Target, small ribosomal subunit protein uS10 from the Parcubacteria group: MAKETKSQKKKQDEKSKSDYTPRIRIKIKSYDYRVIDETLKEIISAVSRSGAKVVGPIFLPTVKRKYTVLRSSFVHKNSQDQFEKRIHNRLVDIMDFNHQTLEILRSLNLPAGVDVEIKM

Starting nanobody, numbered sequentially along the chain: QVQLQESGGGLVQAGGSLRLSCAASERIFNFAAMGWFRQGPGKEREFAAAISMIFPRTYYADSVKGRFTISRDNDKNTVYLQMNSLKPDDTAVYYCAATNSAGSRLYGKEDEYDYWGQGTQVTVSS

All structures and binding effects here come from computation rather than experiment.

## Design 1

What do R57P and Y59F do in the starting binder's CDR2?

Prediction: The pair is predicted to be damaging, so the starting binder remains the current lead. R57 lay against target L110 and hydrogen-bonded to the backbone of P111 and V114, while Y59 grazed target D115. No reliable pose emerges afterward. Proline cannot donate those hydrogen bonds, a plausible cause, though the swaps are not separated.

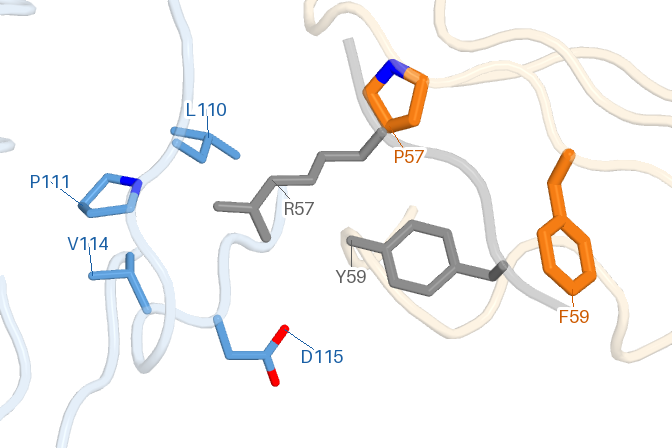
R57P and Y59F near target L110, P111, V114 and D115, with old side chains gray, new ones orange and target residues blue. Dashes in these pictures mark polar contacts in a single prediction; only those that persist from model to model count as bonds in the text.

## Design 2

How does F31I fare in CDR1?

Prediction: It is predicted to be tolerated, but is not kept. The pose shifts, yet both side chains only brush target M120, suggesting that the ring contributes little.

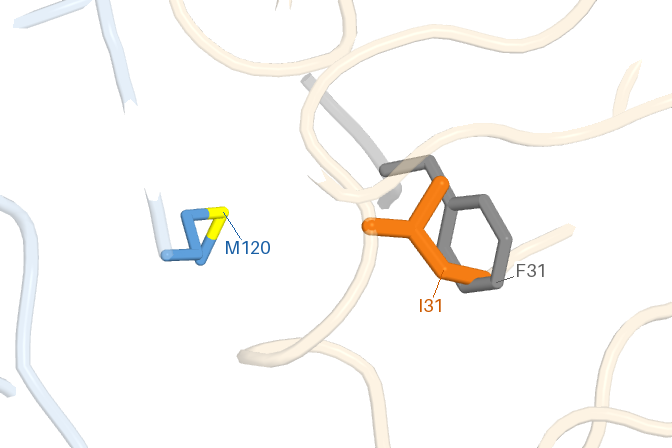
F31I beside target M120.

## Design 3

What follows when T99S removes a methyl group in CDR3?

Prediction: This swap is predicted to be advantageous and gives the current lead. Neither residue touches the target consistently, so the effect is probably indirect. Binder F55 gains contact with target L108 and a backbone hydrogen bond to L105, while binder R105 forms a salt bridge with target E117.

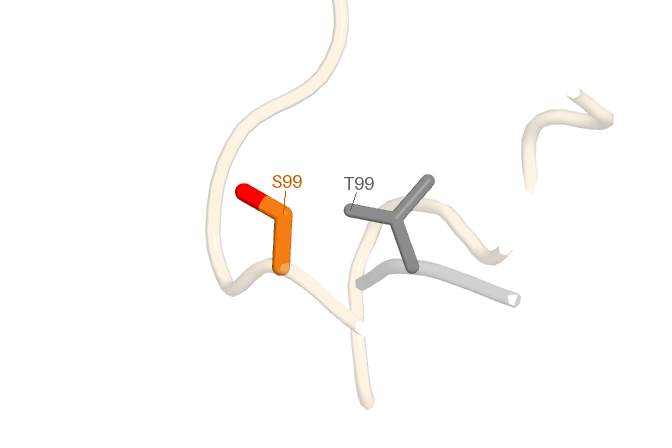
T99S, with no target residue near enough to draw.

## Design 4

How does the larger ring of F55W affect CDR2?

Prediction: Tryptophan is predicted to be damaging, and F55 stays. Both rings meet target I26, I43, L105, L110, V116 and I118, but W55 loses the L108 contact and the backbone bond to L105. Binder S101 also loses its hydrogen bond to target K119, and binder A102 its packing against target I118. The extra bulk may unseat the binder from this hydrophobic patch.

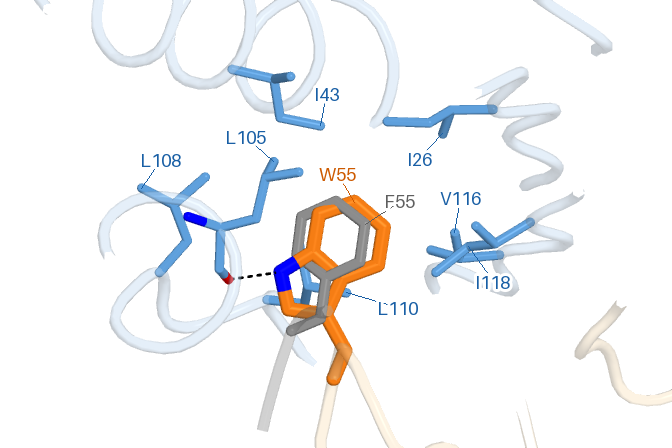
F55W among target I26, I43, L105, L108, L110, V116 and I118.

## Design 5

What happens when I54S joins N100L?

Prediction: Together they are predicted to be severely damaging and are dropped. I54 rested on target L105 and I118, and N100 shared a backbone hydrogen bond with target M120. The variant cannot be placed reliably. Lost hydrophobic packing may contribute, but either swap could be responsible.

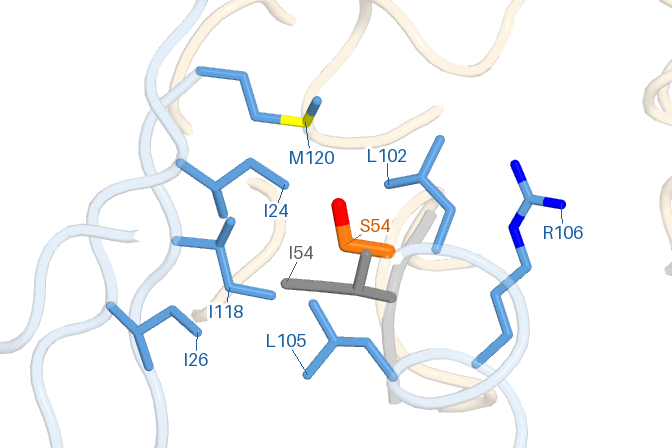
I54S, overlaid on the earlier pose, near target I24, L105, I118 and M120.

## Design 6

What does A102N do in CDR3?

Prediction: It is predicted to be highly damaging, so alanine stays. A102 both nestled against target I118 and bonded to its backbone, whereas the variant has no dependable pose. Backbones this close may leave no room for a larger, polar side chain.

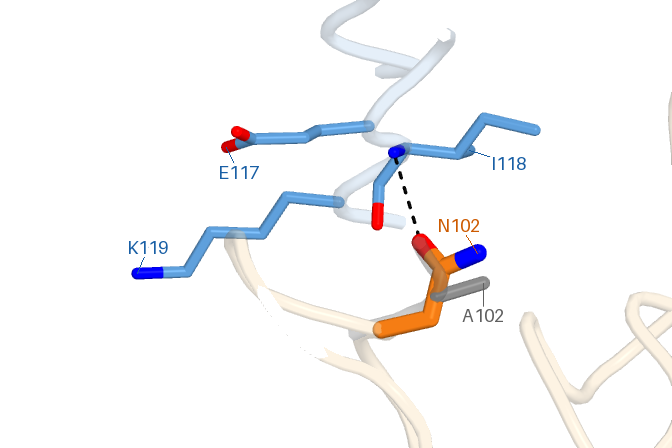
A102N beside target E117, I118 and K119.

## Design 7

How does I54N fare on its own?

Prediction: The swap is predicted to be severely damaging and is discarded. Isoleucine touched target L105 and I118, while asparagine yields no trustworthy complex. Taken with design 5, this suggests that position 54 needs a nonpolar side chain.

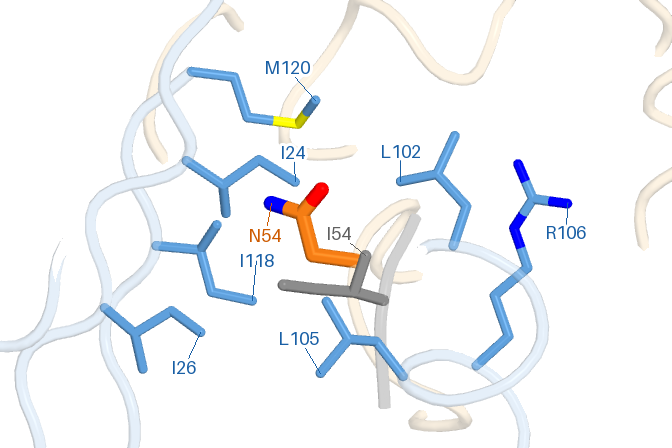
I54N, overlaid on the earlier pose, near target I24, L105, I118 and M120.

## Design 8

What comes of adding a charge with N100R?

Prediction: Arginine is predicted to be advantageous, joining T99S in the current lead. It keeps the backbone bond to target M120 and adds a hydrogen bond to Y20, although binder R105 loses its salt bridge to target E117. The reach of its polar tip may explain the gain.

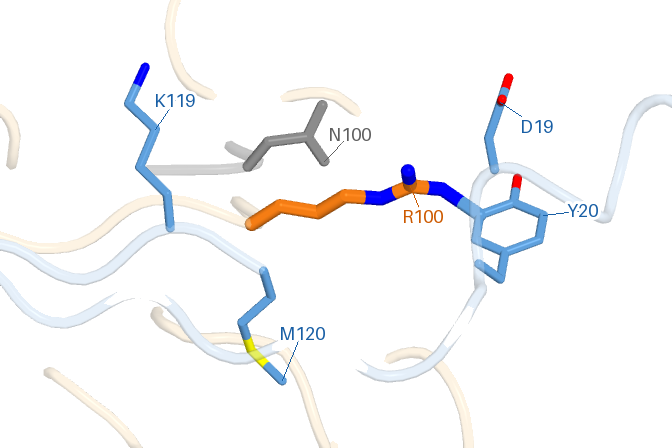
N100R near target D19, Y20, K119 and M120.

## Design 9

What about R100I at the same position?

Prediction: Isoleucine is predicted to be highly damaging, and R100 remains. The hydrogen bonds to target Y20 and M120 give way to a glancing touch on M120. Binder N30 loses its bond to target R106, and binder A32 its contact with target I118. A branched, nonpolar residue may disturb the backbone pairing.

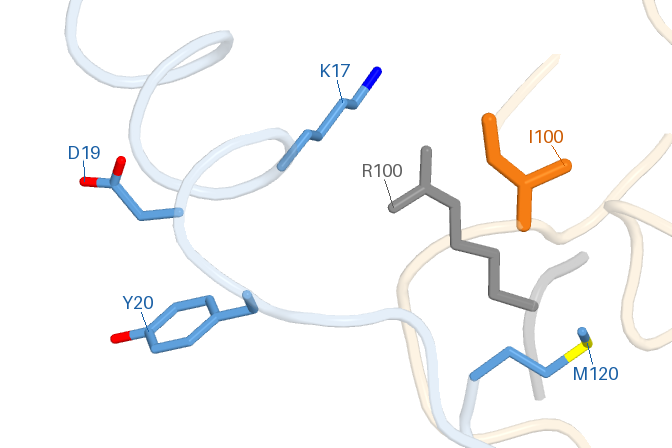
R100I near target K17, D19, Y20 and M120.

## Design 10

How does CDR3 respond to G103L?

Prediction: The swap is predicted to be severely damaging and is not kept. Glycine only skimmed target V116 and E117, yet leucine leaves no credible pose. The loop may need glycine's small size or backbone freedom.

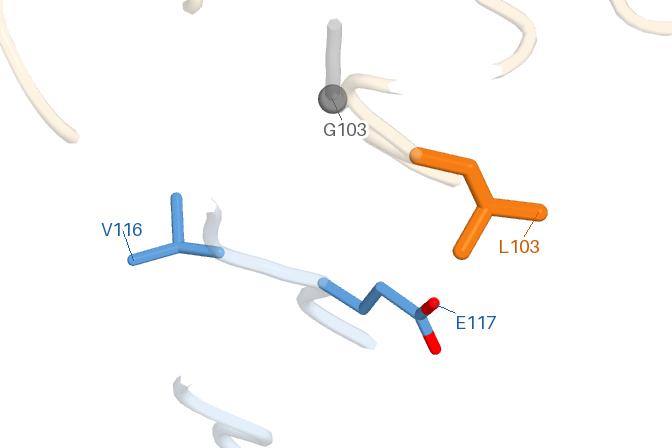
G103L beside target V116 and E117.

## Design 11

What do F55R and R100N do together?

Prediction: This combination is predicted to be highly damaging and is dropped. F55 filled the target's hydrophobic patch, and R100 bonded to target Y20 and M120, but now no pose is reliable. Since N100 allowed a pose earlier, placing a charge among nonpolar residues through F55R is the likelier main cause.

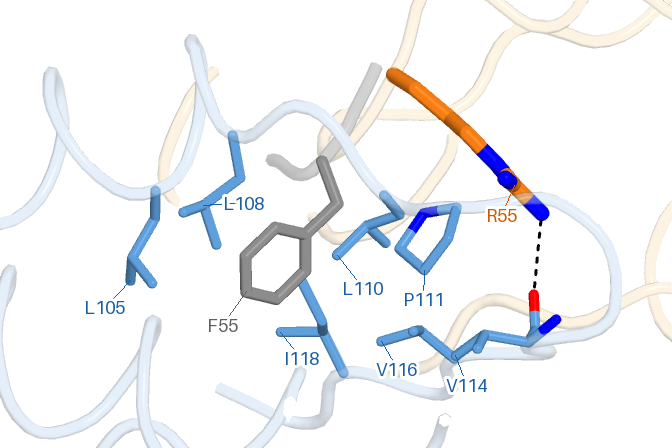
F55R among target L105, L108, L110, V116 and I118.

## Design 12

What is the effect of F29T in CDR1?

Prediction: Threonine is predicted to be severely damaging, so F29 stays. The ring hardly reached target R106, yet the variant cannot be positioned with confidence. The contacts do not explain this; perhaps F29 supports the loop's shape.

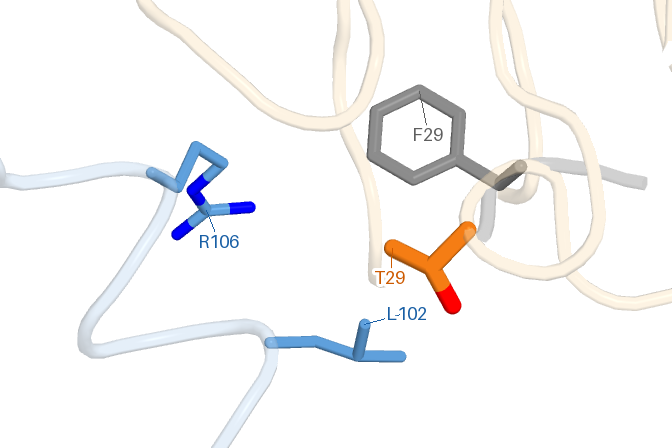
F29T near target L102 and R106.

## Design 13

What does reversing a charge with R27E do?

Prediction: The reversal is predicted to be tolerated, leaving the current lead unchanged. Neither side chain makes lasting contact with the target, which probably explains the indifference.

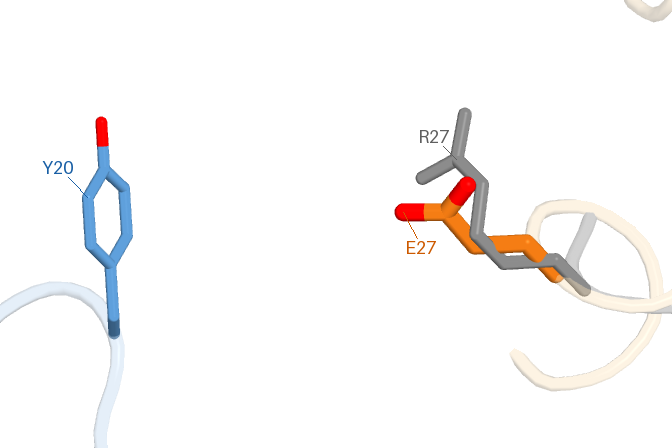
R27E with target Y20.

## Design 14

How does N30Y play out in CDR1?

Prediction: It is predicted to be highly damaging and is set aside. N30 touched target L102 and hydrogen-bonded to R106, whereas tyrosine leans on target F97. Binder F29 picks up target L102 and binder R105 regains its salt bridge to target E117, apparently too little to compensate.

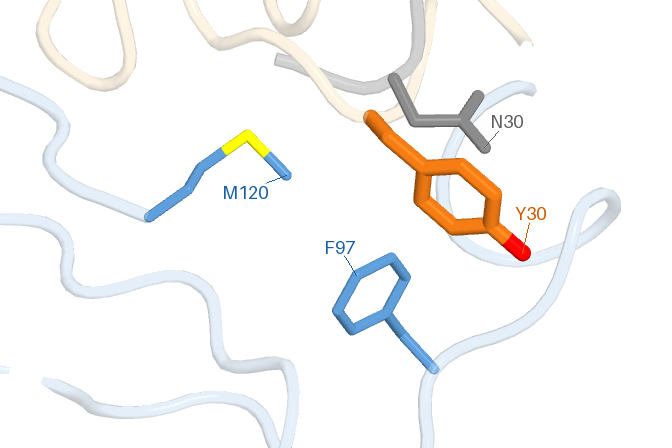
N30Y near target F97 and M120, with the old binder overlaid on the new pose.

## Design 15

What happens with G103W?

Prediction: Tryptophan is predicted to be severely damaging, and glycine stays. Light contact with target V116 and E117 becomes packing against E117, but binder A102 stops packing against target I118. As with leucine, bulk here seems to disturb the loop's fit.

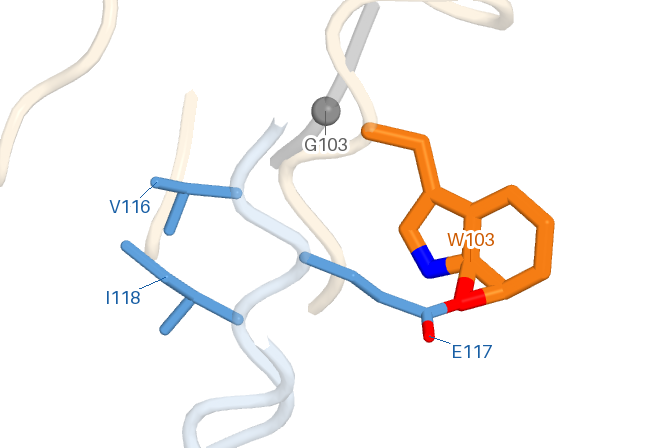
G103W beside target V116, E117 and I118.

## Design 16

How does the charge reversal E26K fare?

Prediction: Lysine is predicted to be tolerated, but is not carried forward. E26 only grazed target H99 and K26 has no persistent partner, so little seems to be at stake.

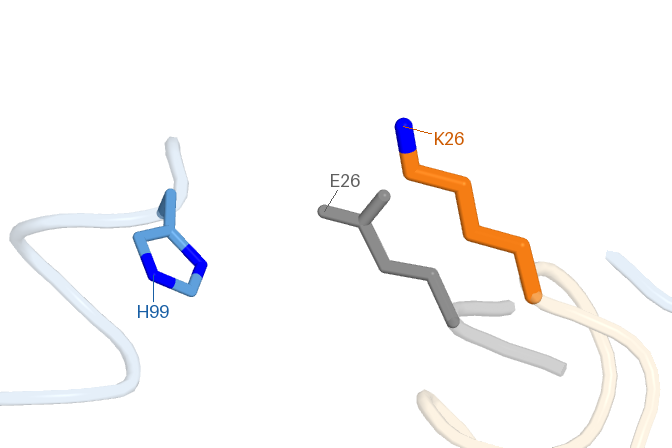
E26K near target H99.

## Design 17

What results from pairing F55L with S104R?

Prediction: The pair is predicted to be advantageous and enters the current lead. L55 retains target I26, L105, L110, V116 and I118, giving up I43, L108 and the backbone bond to L105. R104 replaces serine's hydrogen bond to target D115 with a salt bridge. Binder I54 trades target L105 for I24, while binder P56 and N74 gain target L110 and R106, respectively. Charge pairing and repacking may both help, but neither swap can be credited alone.

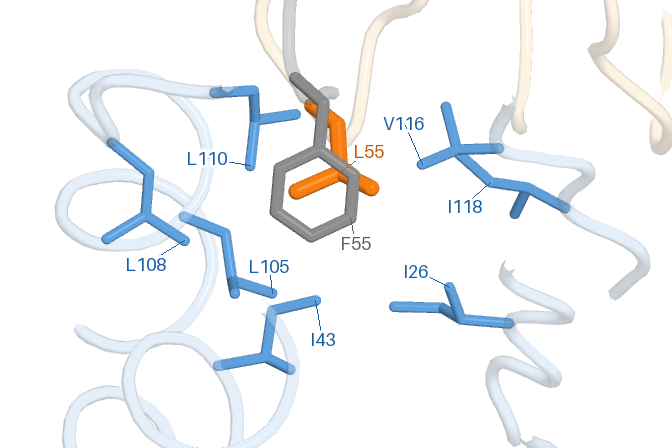
F55L among target I26, I43, L105, L108, L110, V116 and I118.

## What the target wants

Design 17 is the overall best. It carries F55L, T99S, N100R and S104R, and is predicted to be far better than the starting binder.

Its sequence: QVQLQESGGGLVQAGGSLRLSCAASERIFNFAAMGWFRQGPGKEREFAAAISMILPRTYYADSVKGRFTISRDNDKNTVYLQMNSLKPDDTAVYYCAASRSAGRRLYGKEDEYDYWGQGTQVTVSS

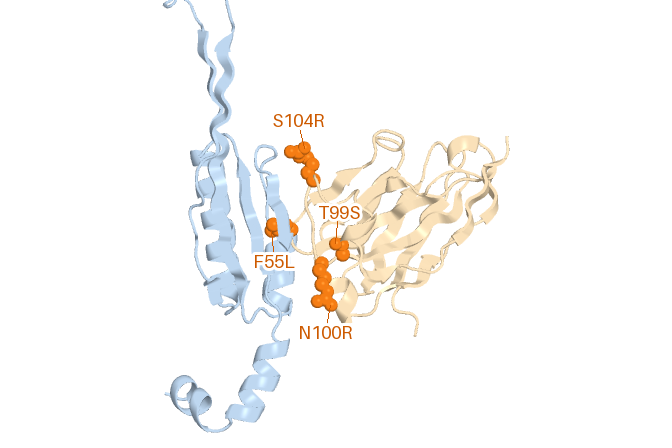
The final complex, with the target pale blue, the binder pale orange and side chains changed from the start as orange spheres.

The predictions favor hydrophobic side chains in CDR2, isoleucine at 54 and leucine or phenylalanine at 55, against the target patch around I26, L105, L110 and I118. They also favor keeping the hydrogen bonds around that patch, from binder R57 to the target backbone and from binder N30 to target R106.

In CDR3, they favor backbone pairing of binder positions 100 and 102 with target M120 and I118. Serine suits 99, alanine 102 and glycine 103. Arginine suits 100, although its bond to target Y20 is absent from the final model. Arginine at 104, tested only alongside L55, complements target D115.

The swaps to avoid, by these predictions, are polar residues at binder position 54, tryptophan or arginine at 55, isoleucine at 100, added bulk at 102 or 103, tyrosine at 30 and probably proline at 57. Binder F29 and G103 are best retained too, showing that a residue with little target contact is not necessarily free to change.